User: The target is a bacterial haloacid dehalogenase: MSIKNIIFDLGGVILEIDYRRTYDAFHKLGASNLDKLYSSLAQDVFFDDFETGKITSELFRATINDRLNIKVSDNQFDNAWNAMLVDLPRDRLELIKSLQKKYKVFLLSNANAIHIDAVFSMCHQLYGFNVFQDYFDKDYYSYQIGKRKPHPEAFLHVMHENKIQANETLFVDDVLQNIQGAQCVDLHVMHIDKNRSIFNVVDFL

The starting nanobody is: EVQLVESGGGLVQAGGSLRLSCVASGITISSSIMAWYRQPPGNERDWVATIGQRGKISADSVKGRFTVSRDNAKNTLYLQMNSLEPEDTATYYCWDYDEKIWGQGTLVTVSS

Structure prediction before any mutation:
Amino acid sequence: MSIKNIIFDLGGVILEIDYRRTYDAFHKLGASNLDKLYSSLAQDVFFDDFETGKITSELFRATINDRLNIKVSDNQFDNAWNAMLVDLPRDRLELIKSLQKKYKVFLLSNANAIHIDAVFSMCHQLYGFNVFQDYFDKDYYSYQIGKRKPHPEAFLHVMHENKIQANETLFVDDVLQNIQGAQCVDLHVMHIDKNRSIFNVVDFL
Amino acid sequence: EVQLVESGGGLVQAGGSLRLSCVASGITISSSIMAWYRQPPGNERDWVATIGQRGKISADSVKGRFTVSRDNAKNTLYLQMNSLEPEDTATYYCWDYDEKIWGQGTLVTVSS
């Protein structure tokens, strides 16, 4: 069985993320109940609703301001919320571009509108263009398609829209639950962890 | 002619367990991607768990408490539900992703 298609996650695979930076940024804004923010990020339907586009950025900011007992401007909020977005390394992007010569390459990211706006701004500042439109055959964001990993419909959406077969497709992600969801729809998987980075993808091709 | 029939629902006290069954006819479930969904009263249908050829996954809200499985000889999909909570009260539906069909549903009521 040969691989013809690759689906990449964004955060923790291509984009460097550090959740502590957002924690620290909200702490500096005077936030209380920061433990509530972390538990909400991990297991809260409200955050899933934001990542699937069911709530607006305005409602998200208002709700989190209230939960953290702060009253900050949208700009202050977004600076703290986006603080976790560290870097978009060139060598990872060049790997992806090189893979396009031989494979169809897709992005499937659990993301929200505030973060993705910031990622596109970072991309323009670092590289002068939107690399995601050029380096991927198609890029997918959960808040835009209304479906998030590990829900099977997120993976099925990508496969059906692009008419690609699960048994010819490799899914690459750092979140074990997403890997398990992809296996559930018969995708081949590569789990990124402390012993493996995106640069190991060639060993799975 | 494809049919999915759920059973095993009922009234159970919080902390209890139930096993739901979904018997399939007209398809072979071992080659299908099958799922359980639930619809709490007055709410939309929510994904619970999915099983395919290479693995299975449960939603975060039920992880560690609910387990999907199947018996290929009986052409039957199961949902083992442990440590039930009142919030698990819903009609539970079996779903086939390939055929895009639902079962009739089986009601689970969890009392406090």

Advisor: All structures and binding effects discussed here are computed, and none are measured.

User: Numbering each chain sequentially, the first mutant combines R54T and Y97M. The nanobody's Arg54, in CDR2, touches target Gln183 and Asp186, hydrogen-bonding to the latter through its backbone. Tyr97, in CDR3, rests against target Pro152, Glu153 and Leu156. Does the pair affect binding at all?

Advisor: Yes, it is predicted to weaken it greatly, so the starting design remains the reference. No reliable bound arrangement emerges. Losing the aromatic ring may be costly, but the two mutations cannot be separated here.

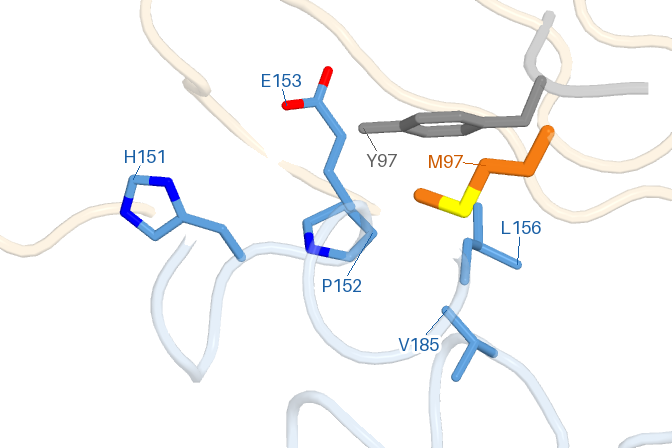
Y97M beside target Pro152, Glu153 and Leu156, with the old side chain gray, the new one orange and target residues blue. Each close-up shows one of several predicted models, with close polar atoms joined by dashes; a bond that most other predictions lack is treated as absent in the text.

User: Ile57, in CDR2, lies against target Gly181 and Cys184. How should I57V rank against the reference?

Advisor: Above it in predicted binding, so this becomes the reference. Valine keeps those contacts and adds target Pro150 and Gln180, while the nanobody's Ser58 gains a backbone hydrogen bond to target Gln177. Nanobody Gln53 loses its bond to Asp186, and Arg54 leaves Gln183. The loop seems to settle differently, with broader packing outweighing those losses.

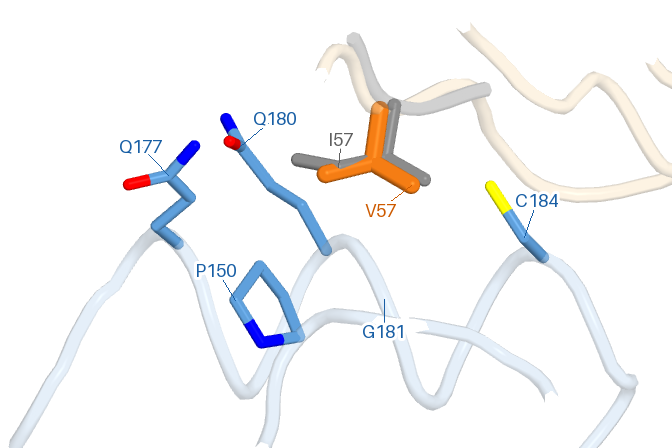
I57V among target Pro150, Gln177, Gln180, Gly181 and Cys184.

User: Lys56, in CDR2, only grazes target Gln180 and Cys184. Would K56I bind better or worse?

Advisor: Worse, by prediction, and it is dropped. Isoleucine grazes the same residues, so the contacts offer no explanation. A largely exposed position may simply suit a charged side chain better.

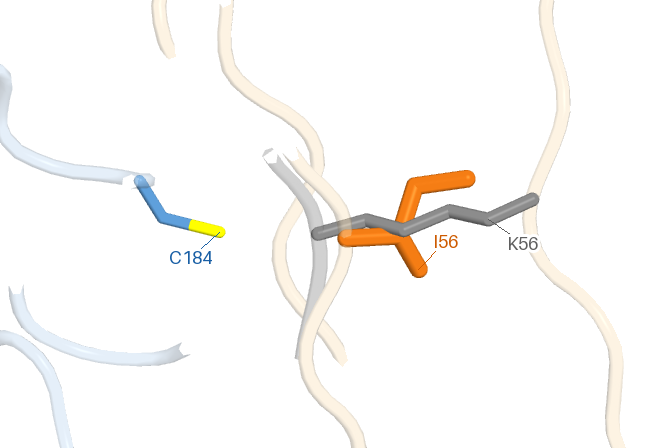
K56I near target Cys184.

User: Ile33, in CDR1, touches target Val185. Does I33L do anything to binding?

Advisor: Yes, it strengthens predicted binding and is carried forward. Leucine reaches target Cys184 as well as Val185, and the nanobody's Val57 now meets target Pro152. Leucine branches farther from the backbone than isoleucine, which may fit this nonpolar patch better.

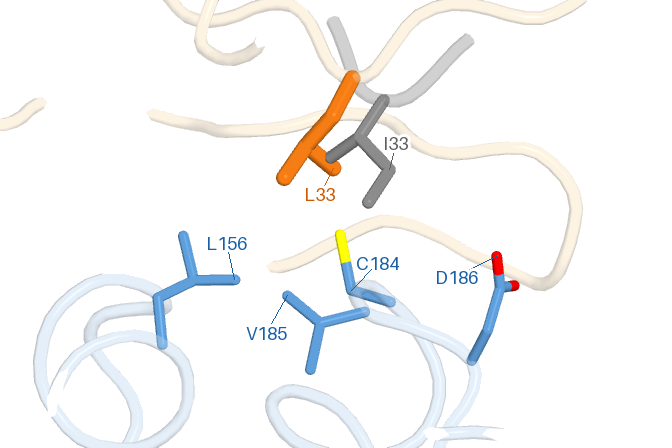
I33L with target Leu156, Cys184, Val185 and Asp186.

User: Leu33 now sits against target Cys184 and Val185, while Trp95, in CDR3, has no lasting target contact. Where does L33T with W95L rank?

Advisor: Below the reference in the predictions, so neither is kept. Thr33 trades the nonpolar packing for a hydrogen bond to the backbone of Cys184, and Leu95 makes no steady contact. The nanobody's Tyr37 gains target His151, while Val57 gains Gln177 but leaves Pro152 and Cys184. Lost packing is a plausible cause, though either mutation could be responsible.

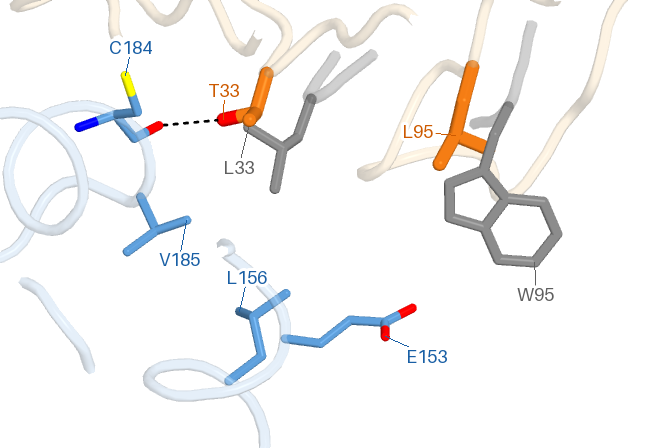
L33T and W95L near target Glu153, Leu156, Cys184 and Val185.

User: Met34, in CDR1, makes no steady target contact, and Gln53, in CDR2, just brushes target Asp186. Would M34L with Q53R bind better or worse?

Advisor: Better, according to the model, and both enter the reference. Arg53 forms a salt bridge with Asp186, Leu34 stays out of contact, and the nanobody's Thr50 loses target Cys184. Pairing opposite charges is the likeliest benefit, but a contribution from Leu34 cannot be excluded.

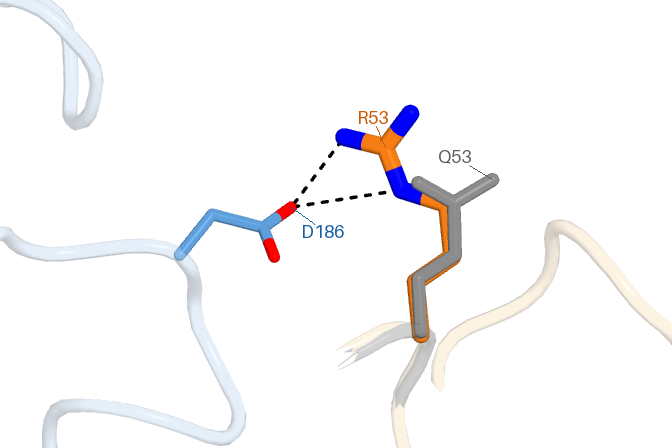
Q53R beside target Asp186.

User: Ser58, in CDR2, now only skims target Gln177, and Tyr97 still lies on target Pro152, Glu153 and Leu156. Do S58Q and Y97W together change binding?

Advisor: Yes, they sharply weaken it in the predictions, and both are discarded. Gln58 makes a backbone hydrogen bond to Gln177, and Trp97 adds target His151 to tyrosine's contacts. Nanobody Thr50 regains Cys184, but Val57 loses Pro152. Added contacts need not mean a better fit, and this pair alone cannot show which mutation hurts.

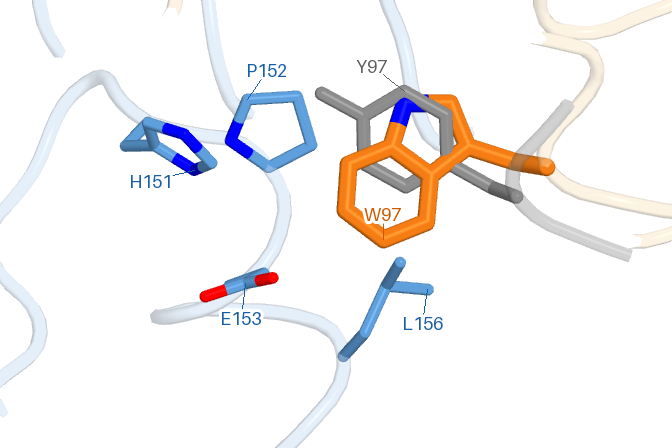
Y97W against target His151, Pro152, Glu153 and Leu156.

User: Val57 touches target Pro150, Pro152, Gln180, Gly181 and Cys184. How does the reversal V57I rank?

Advisor: About level in predicted binding, so valine stays. Isoleucine keeps all but Gln180, while nanobody Thr50 gains Cys184 and Trp47 loses Pro150. With the intervening mutations in place, either branched hydrophobic residue seems to fit, suggesting that valine's earlier advantage depends on its surroundings.

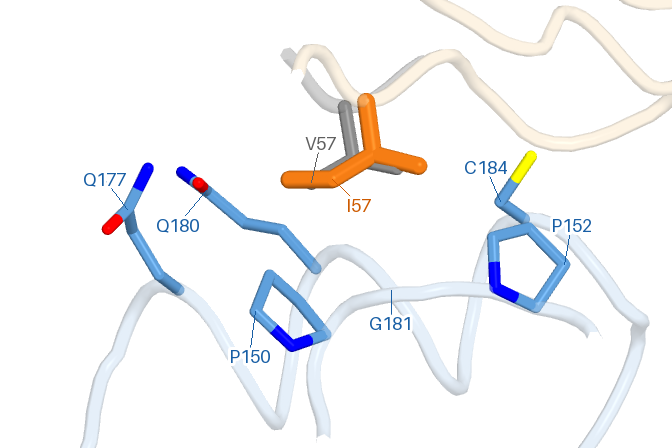
V57I among target Pro150, Pro152, Gln177, Gln180, Gly181 and Cys184.

User: Thr28, in CDR1, has no stable contact with the target. Would T28D bind better or worse?

Advisor: Neither; the prediction is about the same, and the reference stands. Aspartate also makes no steady contact, so its charge probably just faces solvent.

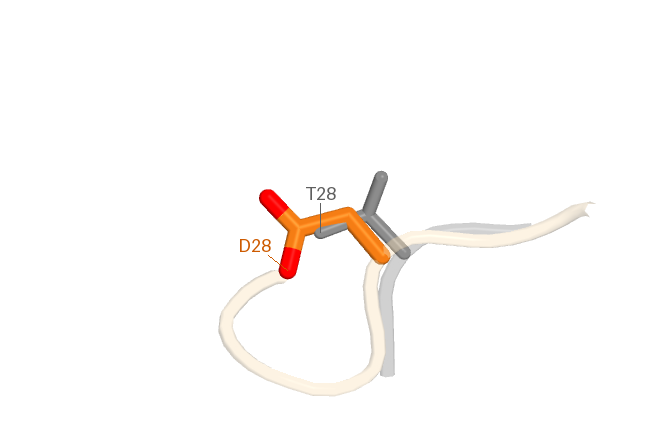
T28D, with no target residue close enough to draw.

User: In CDR2, Thr50 touches target Pro152, and Arg53 holds the salt bridge to target Asp186. Does T50K with R53P affect binding?

Advisor: Yes, predicted binding falls steeply, and the mutant is set aside. The model cannot place it with confidence. Lysine may force a long, charged chain into a tight space, while proline cannot form the salt bridge and restricts the backbone. Either could be enough.

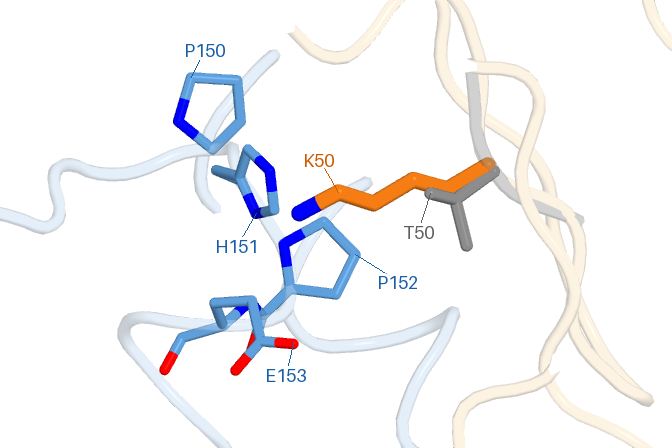
T50K laid onto the earlier design's pose, near target Pro150, His151, Pro152 and Glu153.

User: Gly55, in CDR2, is in marginal contact with target Cys184. Where does G55A rank?

Advisor: Level with the reference, as modelled, so it is not adopted. Alanine settles against target Gln183 and Cys184, but the nanobody's Arg54 loses its packing and hydrogen bond with Asp186. The gain and loss may cancel.

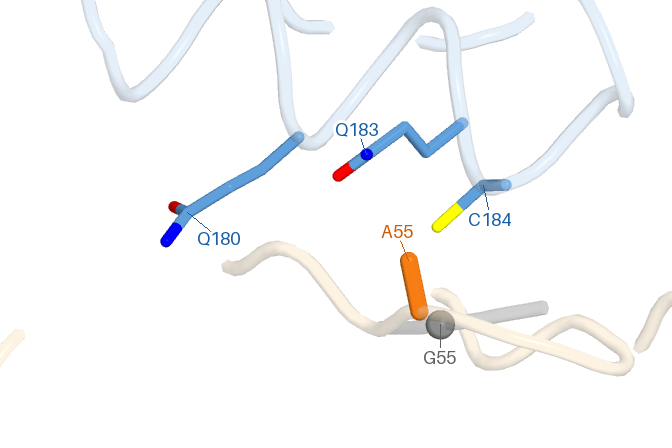
G55A beside target Gln180, Gln183 and Cys184.

User: Gly52, also in CDR2, grazes target Cys184, and Arg53 pairs with target Asp186. Would G52H with R53L bind better or worse?

Advisor: Far worse is the prediction, with no trustworthy pose, and the reference is unchanged. Histidine may crowd a spot where glycine needs little room, and leucine offers Asp186 no positive charge. Their shares of the loss are unknown.

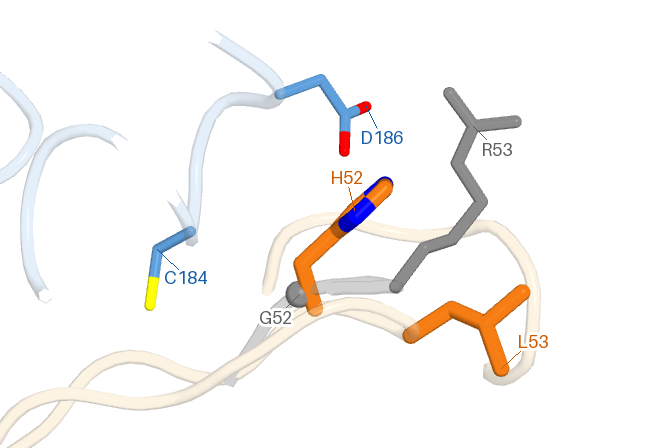
G52H and R53L laid onto the earlier design's pose, near target Cys184 and Asp186.

User: In the current reference, Leu33 touches target Val185, and Val57 covers the patch around target Pro150, Pro152, Gly181 and Cys184. Do L33M and V57Q do anything to binding?

Advisor: Yes, together they are expected to weaken it severely, so neither stays. No dependable complex is found. Glutamine would bring a polar amide into a mostly nonpolar patch, and flexible methionine may fit less snugly than leucine, but neither effect is isolated.

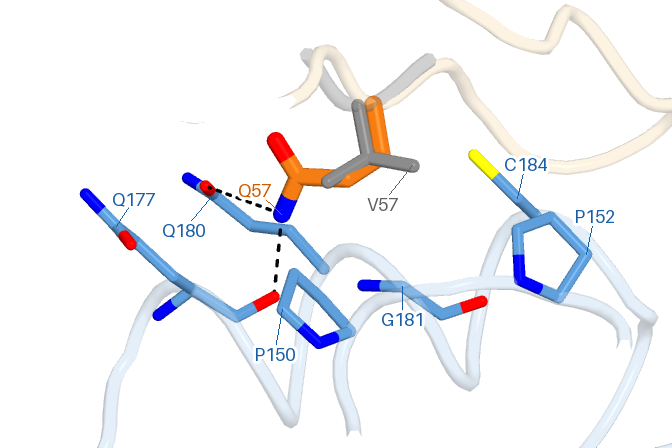
V57Q with target Pro150, Pro152, Gln177, Gln180, Gly181 and Cys184.

User: Arg54 leans on target Asp186 and hydrogen-bonds to that residue's backbone. How should R54G rank?

Advisor: Roughly level in computed binding, and Arg54 is retained. Glycine hydrogen-bonds to Asp186 through its own backbone, so the side chain looks dispensable here. That hints that Y97M drove the loss in the first mutant, although the background differs and threonine is not glycine.

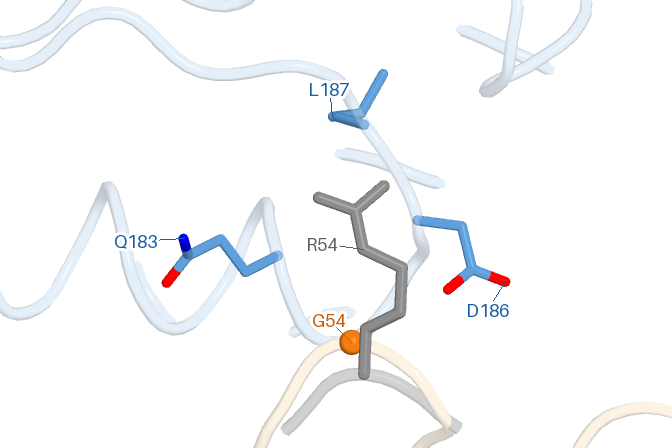
R54G near target Gln183, Asp186 and Leu187.

User: Tyr97 lies on target Pro152, Glu153 and Leu156. Would Y97W by itself bind better or worse?

Advisor: Worse in the predictions, so tyrosine stays. Again tryptophan adds target His151, nanobody Thr50 gains Cys184 and Val57 loses Pro152. The larger ring may nudge the nanobody out of its preferred seating. The drop is smaller than with S58Q included, suggesting that S58Q adds its own penalty in that pair.

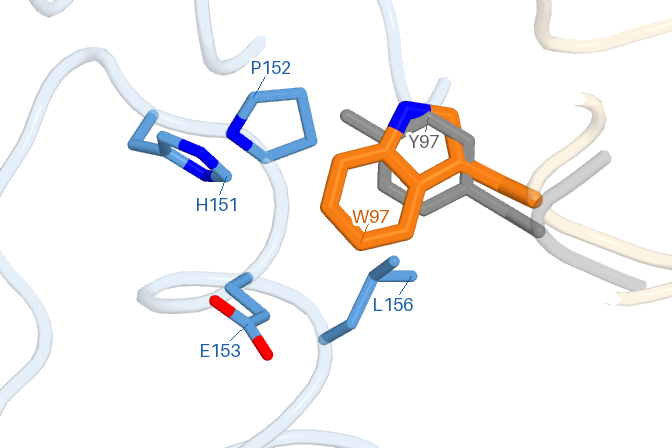
Y97W beside target His151, Pro152, Glu153 and Leu156.

User: Thr50 touches target Pro152, and Trp95 now brushes target Glu153. Does T50M with W95V change binding?

Advisor: Yes, it greatly weakens predicted binding and is not kept. Met50 spreads across target Pro152, Gly181 and Cys184, while Val95 has no steady contact. The nanobody's Val57 loses Pro152 and Cys184, and Tyr37 loses its hydrogen bond to target His151. Methionine may be competing for Val57's space, and removing tryptophan may deprive neighboring residues of support.

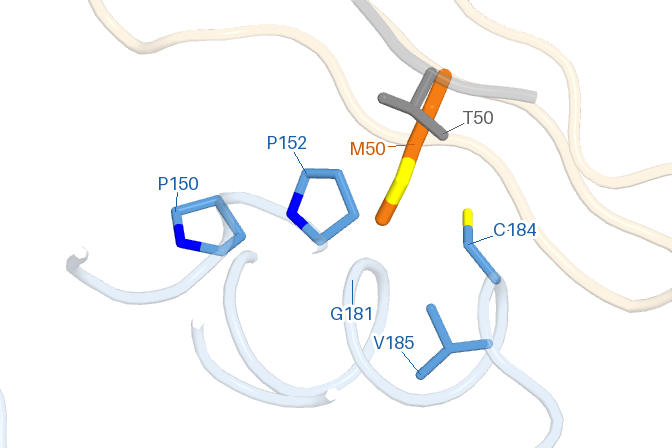
T50M among target Pro150, Pro152, Gly181, Cys184 and Val185.

User: Which design comes out best overall?

Advisor: The one carrying I33L, M34L, Q53R and I57V. It is predicted to bind far better than the start, with moderate confidence in the modelled interface.

Its sequence is: EVQLVESGGGLVQAGGSLRLSCVASGITISSSLLAWYRQPPGNERDWVATIGRRGKVSADSVKGRFTVSRDNAKNTLYLQMNSLEPEDTATYYCWDYDEKIWGQGTLVTVSS

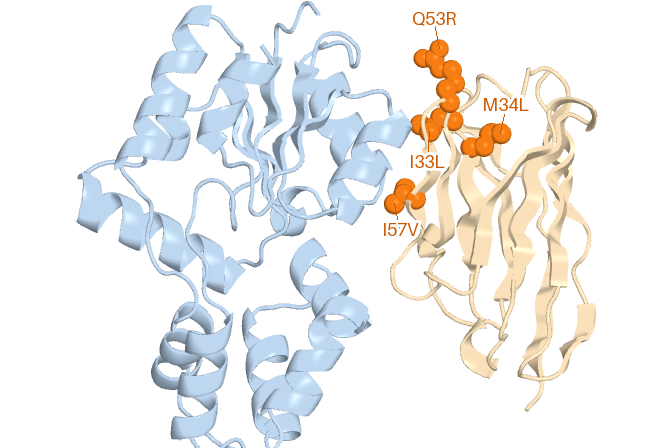
The whole final complex, with the target pale blue, the nanobody pale orange and side chains that differ from the start as orange spheres.

User: What does this target want from a binder?

Advisor: The predictions favor compact, nonpolar packing on the target's Pro150 and Pro152 and its helical Gly181, Cys184 and Val185. In the nanobody, that means valine or isoleucine at 57, leucine at 33 and tyrosine at 97, whose ring covers Pro152, Glu153 and Leu156. Framework Trp47 lies across target Pro150 to Pro152, Tyr37 hydrogen-bonds to His151, and Lys63 touches Gln177. Arginine at 53 supplies a positive partner for target Asp186, though its benefit is seen only alongside M34L. Positions 28, 54 and 55 tolerate the single mutations tried.

The predictions disfavor tryptophan at 97 and isoleucine at 56. With less certainty, since the evidence comes from paired mutations, they also argue against long side chains at 50, bulk at 52, polar residues at 33 or 57, glutamine at 58, and giving up Arg53 or Trp95.